Target, a DUF6894 domain-containing protein from Microvirga (possibly one domain of it): MPRYYIDVRSHFGRKEDVDGVELPDVATAKTEALRLGENLLEGCAGLSPDYSSQIVIEIVDEELRPVLAIPYAEITKQSQPVS

Starting design, a 94-residue minibinder: SSEMSRIVKELKREARAALERDGSEEVGRRMAAEFKRRLNEALADGLISSYDFEARIEVDLDRGLRVFEFFLMKTLARTGERIMVMMVIERPLN

The site had two main parts. One was a strand-and-loop stretch of the target running from Val8 to Val21, and the other was a helix bearing Arg35, Leu36 and Leu40, followed by Leu47 and Tyr51. The binder faced it mostly with three strands, mixing hydrophobic and charged side chains. All structures and outcomes here came from computation, and none was measured in an experiment. In each round, swaps were made in the template, the best binder up to that point.

Round 1 combined R56F in the first strand with M84E in the third, and the result was a large predicted loss. The variant could not be placed on the target with confidence. Arg56 had hydrogen-bonded to the backbone of target Phe12 and Arg14, which a phenyl ring cannot do. Met84 had rested on target Val8, Leu36 and Leu40, a greasy patch where a carboxylate would be costly to bury. Either swap could have been responsible.

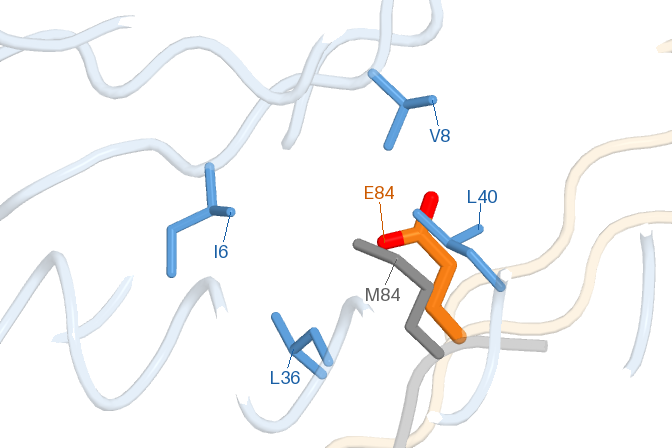
M84E beside target Ile6, Val8, Leu36 and Leu40, with the old side chain in gray, the new one in orange and target residues in blue. These views use one predicted model apiece and draw its polar contacts as dashes; the text goes by what most predictions agree on, which may be fewer bonds.

In round 2, R82V in the third strand made the modelled interface deteriorate sharply, leaving no reliable binding mode. Arg82 had formed a salt bridge with target Asp17, hydrogen-bonded to the backbone of Gly20 and leaned on Val21, while a backbone hydrogen bond linked it to Arg35. It thus tied the two parts of the site together. Valine probably lacked both the reach and the charge for that job.

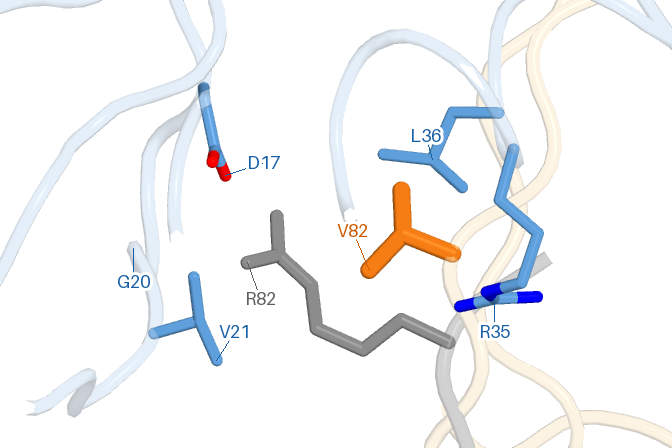
R82V with target Asp17, Gly20, Val21, Arg35 and Leu36.

Round 3 paired E69W and F71L in the second strand. Predicted affinity fell steeply, and again no trustworthy complex emerged. Glu69 had hydrogen-bonded to target Ser10 and Tyr51, and Phe71 had lain against Val8 and Lys15. The swaps put a bulky ring in a polar position and shrank its hydrophobic neighbour, and their effects could not be separated.

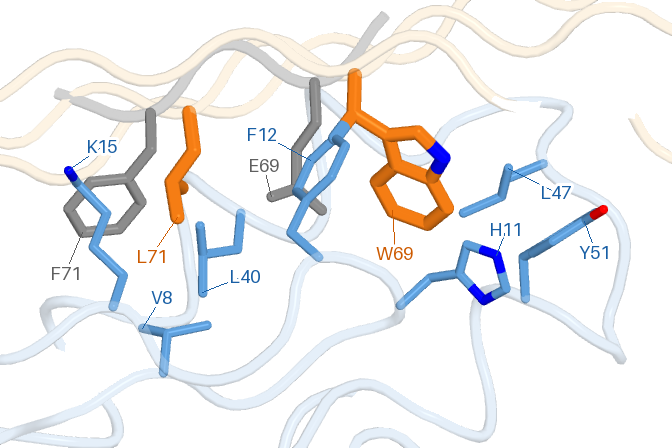
E69W and F71L among target Val8, Phe12, Lys15, Leu40 and Tyr51.

With E54W and V67W, in the first and second strands, round 4 gave a predicted gain and a new template. Trp67 met target Phe12 and Tyr51 as the valine had, but its broad ring may have covered these aromatics more fully. Trp54 still lay along target Lys15, without the glutamate's salt bridge. Binder Arg56 also lost its bond to the backbone of target Phe12. This round alone could not say which tryptophan helped.

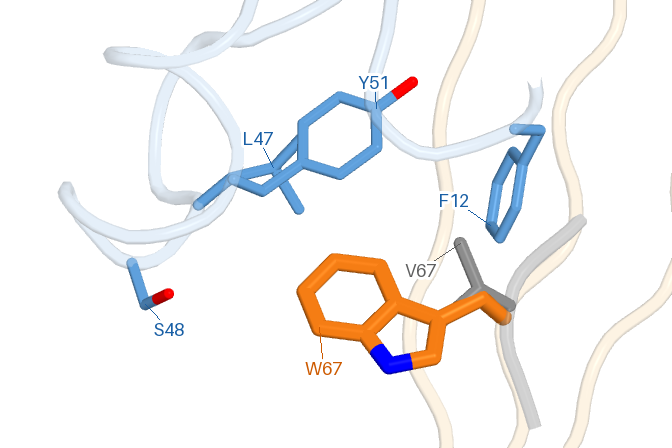
V67W with target Phe12, Leu47, Ser48 and Tyr51.

Round 5 tried D52Q in the first strand, and the modelled interface improved. In the template, Asp52 had only grazed target Glu16 and Val18. Gln52 hydrogen-bonded to the backbone of both and settled against Asp17 and Val18. A longer, neutral amide plausibly suited this acidic loop, since it can donate hydrogen bonds and brings no repelling charge. Although binder Val88 lost its backbone bond to target Gly43 and binder Glu90 left target Leu47, the swap was carried forward.

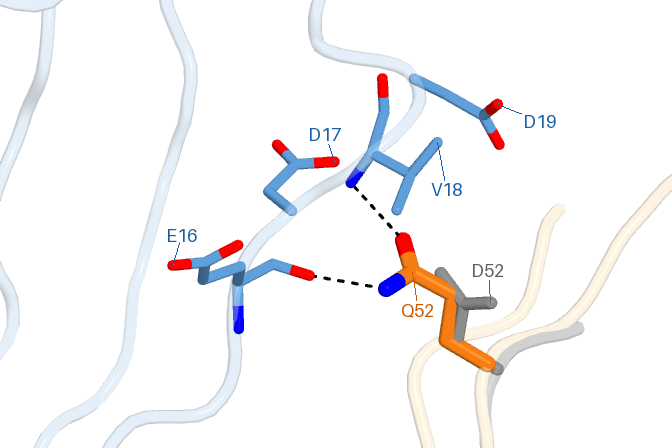
D52Q next to target Glu16, Asp17, Val18 and Asp19.

A large predicted loss followed E69Q and E81Y in round 6. By then Glu69 was hydrogen-bonding to target Ser10, touching Phe12 and forming a salt bridge with Lys15. Gln69 kept Phe12 but lost Ser10 and held Lys15 by a hydrogen bond only. In the third strand, Tyr81 replaced a salt bridge to target Arg35 with a hydrogen bond and packing. Contacts added elsewhere did not compensate, which suggested that one or both charge pairs mattered.

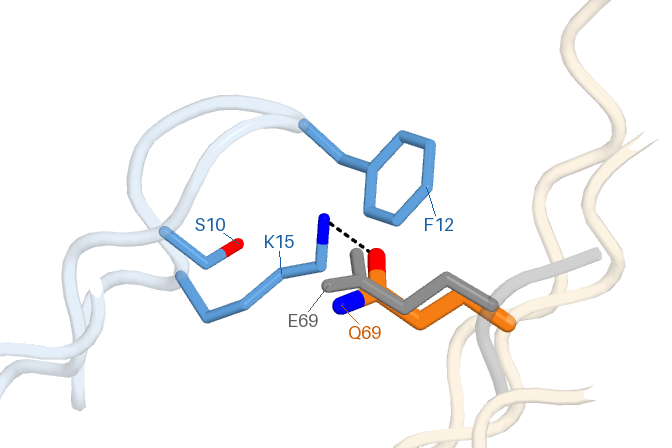
E69Q with target Ser10, Phe12 and Lys15.

Round 7 introduced E69Y and R82N, and predicted affinity dropped a long way. The variant found no dependable position on the target, so its contacts could not be read. Neither new side chain was charged, which ruled out the former salt bridges to target Lys15 and Asp17. Both positions had featured in earlier losses, and either might have sufficed.

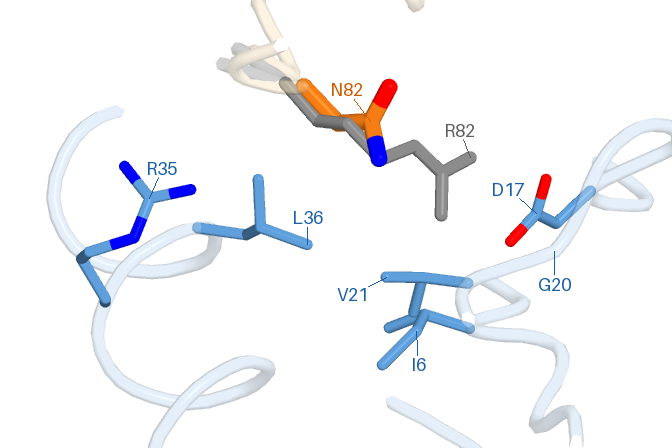
R82N, with the variant laid onto the earlier design's pose, near target Asp17, Gly20, Val21 and Arg35.

Under R82Q and M84L in round 8, the modelled interface deteriorated greatly. Gln82 still hydrogen-bonded to target Asp17 and kept the backbone link to Arg35, but the salt bridge and the hold on Gly20 were gone. Met84 had spread over target Ile6, Val8, Leu36 and Leu40, whereas Leu84 reached only Leu36 and lacked the backbone bond to Asn39. Both swaps looked conservative, yet each shortened a flexible side chain whose reach was apparently useful.

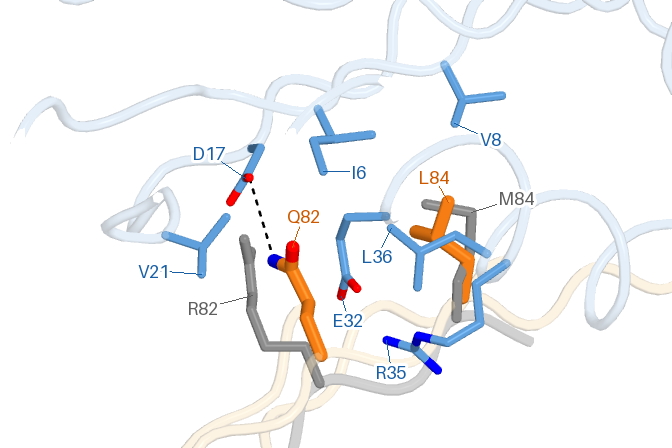
R82Q and M84L with target Ile6, Val8, Asp17, Val21, Arg35 and Leu36.

R13D, in the binder's first helix, left predicted affinity essentially unchanged in round 9. Neither residue made a lasting contact with the target, which probably explained why even a charge reversal was tolerated. The template stayed as it was.

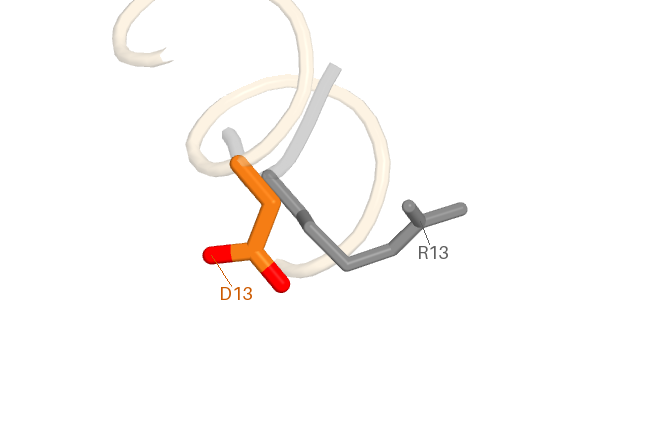
R13D, with no target residue close enough to be drawn.

Round 10 made the loop swap R63F, at a predicted loss. Arg63 had only brushed target Ser48 and Asp50, and Phe63 made no steady contact, although binder Met86 picked up target Cys44. Such slight contacts explained little, though a positive charge near Asp50 may have helped from a distance.

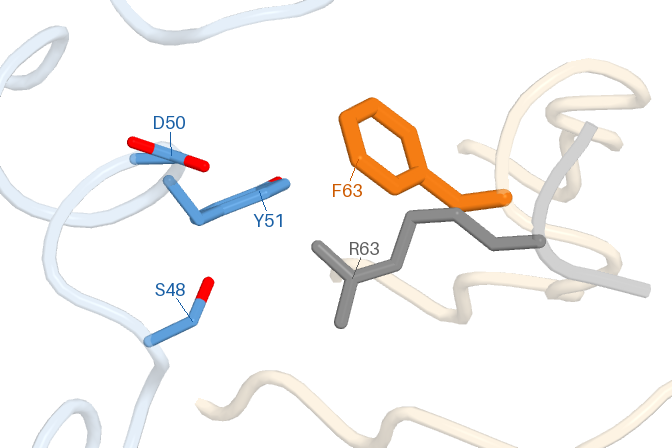
R63F near target Ser48, Asp50 and Tyr51.

Round 11 tested E69L alone, and predicted affinity fell heavily. Leucine kept the packing on target Phe12 but gave up both the hydrogen bond to Ser10 and the salt bridge with Lys15. The bonds from binder Gln52 also shifted, from target Glu16 to Asp17. With no second swap to share the blame, this pointed to the carboxylate as the valuable feature, consistent with the losses in variants carrying tryptophan, glutamine or tyrosine here.

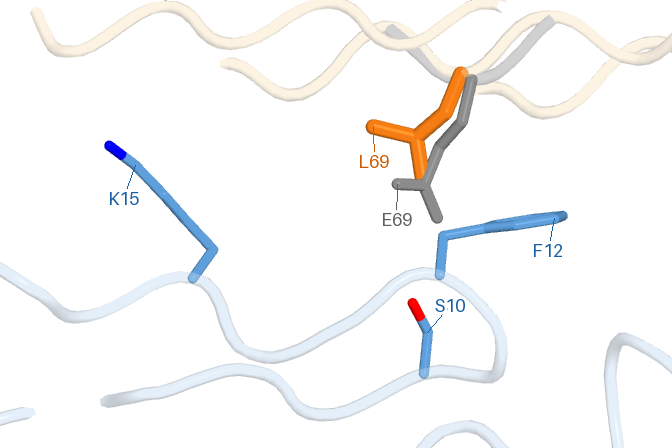
E69L with target Ser10, Phe12 and Lys15.

In round 12, V27G in the second helix came with W54E, a return to the starting residue. The modelled interface improved, and this variant became the template. Position 27 had no steady target contact before or after, and Glu54 merely skimmed target Arg14 and Lys15, where tryptophan had packed on Lys15. The new contacts lay elsewhere: binder Ser1 made a backbone hydrogen bond to target Glu38, and binder Val8 met target Asn39 and Glu42. The first helix may have settled differently, but contacts at the swapped positions did not explain the gain. Trp54 was evidently dispensable in this setting, making Trp67 the likelier contributor in round 4.

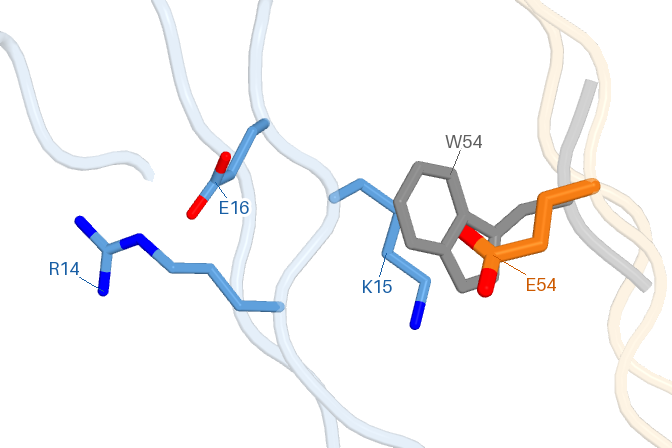
W54E beside target Arg14, Lys15 and Glu16.

Q52Y brought a predicted loss in round 13. Tyr52 hardly reached target Glu16 and Val18, giving up the glutamine's backbone hydrogen bonds and its packing on Asp17 and Val18. Binder Glu54 regained a salt bridge with target Lys15, but that was not enough. The rigid ring probably could not bring a donor to the loop backbone as the flexible amide had.

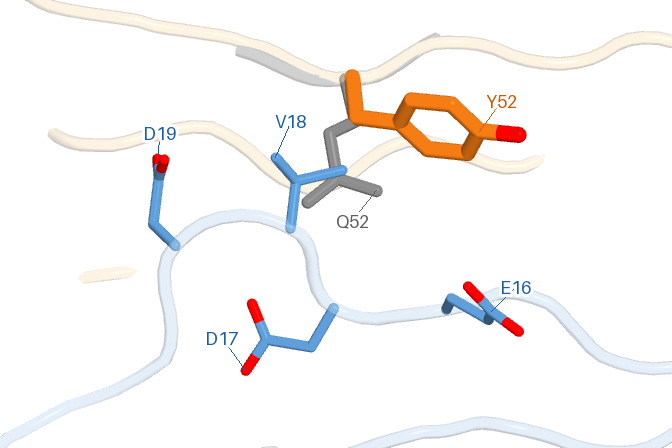
Q52Y with target Glu16, Asp17, Val18 and Asp19.

Round 14 joined R63K to M86I in the third strand, and predicted affinity fell. In this template Arg63 formed a salt bridge with target Asp50, which the shorter lysine only approached, so positive charge alone did not preserve it. Met86 had touched target Val8, Ser10, Leu40 and Ile55, while the branched Ile86 retained just Leu40. Binder Phe71 also came away from target Val8. Lost reach at either position could have accounted for the result.

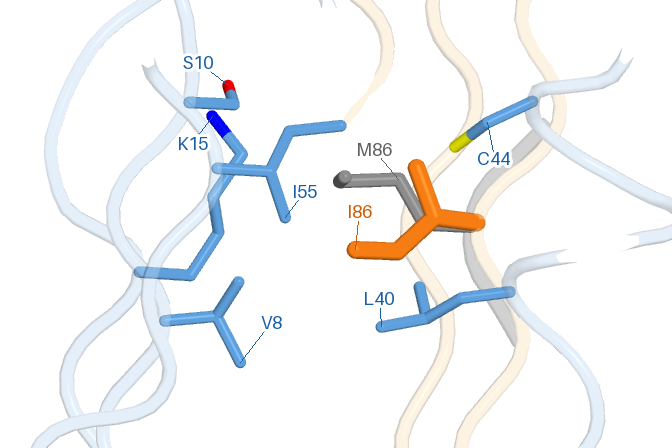
M86I among target Val8, Ser10, Leu40, Cys44 and Ile55.

With E54Y and E69Q in round 15, the modelled interface deteriorated severely. Tyr54 packed on target Lys15, and Gln69 hydrogen-bonded to Ser10 and Lys15 while staying against Phe12. Binder Met86 lost touch with target Ser10. Much of the local network survived, but the salt bridge to Lys15 did not. Since an aromatic at 54 had been tolerated earlier, the missing charge at 69 was the likelier cause, though it was not isolated here.

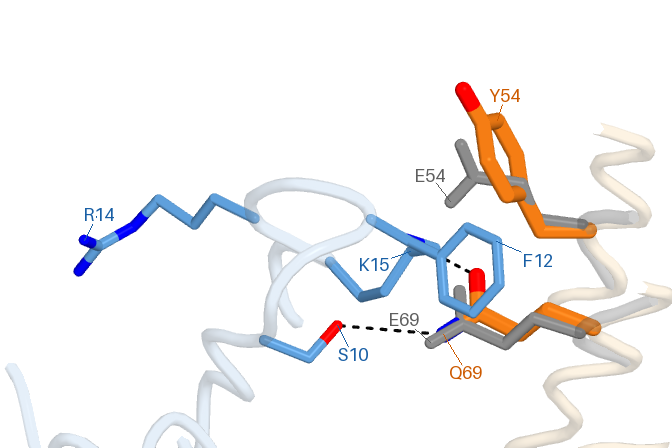
E69Q and E54Y with target Ser10, Phe12, Arg14 and Lys15.

Round 16 placed Q52N and D60F in the first strand and produced a large predicted loss. Asn52, a methylene shorter than glutamine, kept the bond to the backbone of target Glu16 but lost its contacts with Asp17 and Val18. Phe60 scarcely met target His11, and the aspartate before it had made no steady contact. Binder Arg56 and Arg82 also lost their bonds to the backbones of target Phe12 and Gly20, respectively. Glutamine's length seemed to matter, although D60F may have contributed.

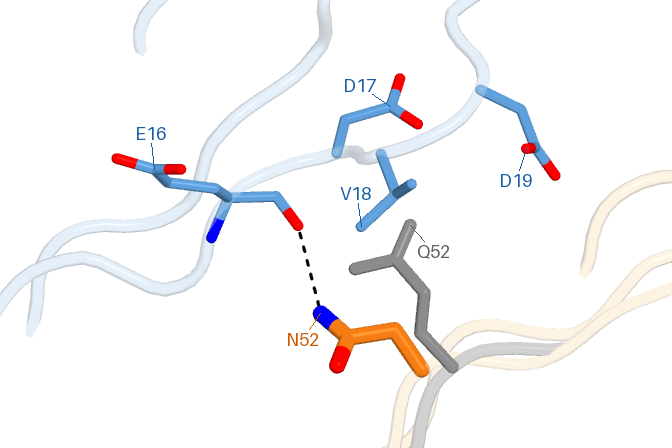
Q52N next to target Glu16, Asp17, Val18 and Asp19.

The best design overall was the template from round 12: SSEMSRIVKELKREARAALERDGSEEGGRRMAAEFKRRLNEALADGLISSYQFEARIEVDLDRGLRWFEFFLMKTLARTGERIMVMMVIERPLN

It differed from the start by V27G, D52Q and V67W, and it showed a large predicted gain with a confidently modelled interface.

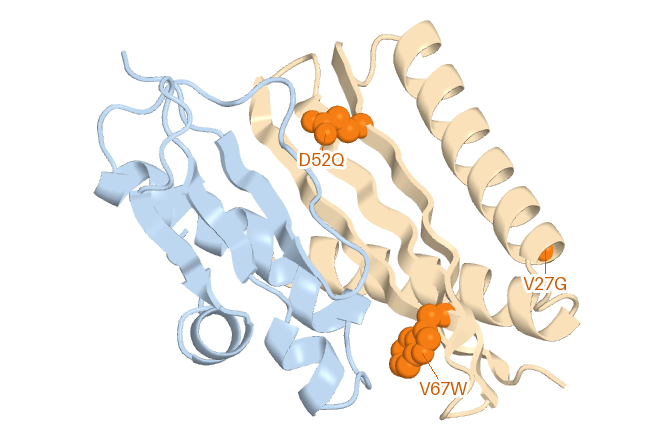
The whole final complex, with the target in pale blue, the binder in pale orange and side chains that differ from the start as orange spheres.

The predictions favored a binder with long, well-placed polar side chains around a hydrophobic centre. The clearest preferences, each backed by a single swap, were glutamate at 69 for target Ser10 and Lys15, arginine at 82 for target Asp17 and Gly20, and glutamine at 52 for the target backbone at Glu16 and Val18. Arginine was also preferred at 63, near target Asp50. Paired swaps gave weaker support to methionines at 84 and 86 and phenylalanine at 71 over the target's Val8, Leu36 and Leu40 patch, and to tryptophan at 67 against target Phe12 and Tyr51. The same caution applied to Arg56 on the target's Phe12 loop and Glu81 opposite target Arg35. The changes to avoid, by these predictions, were neutralizing the charges at 69 and 82, shortening side chains that reached across the site, burying a charge in the hydrophobic patch, and putting aromatic rings where polar groups had held the target.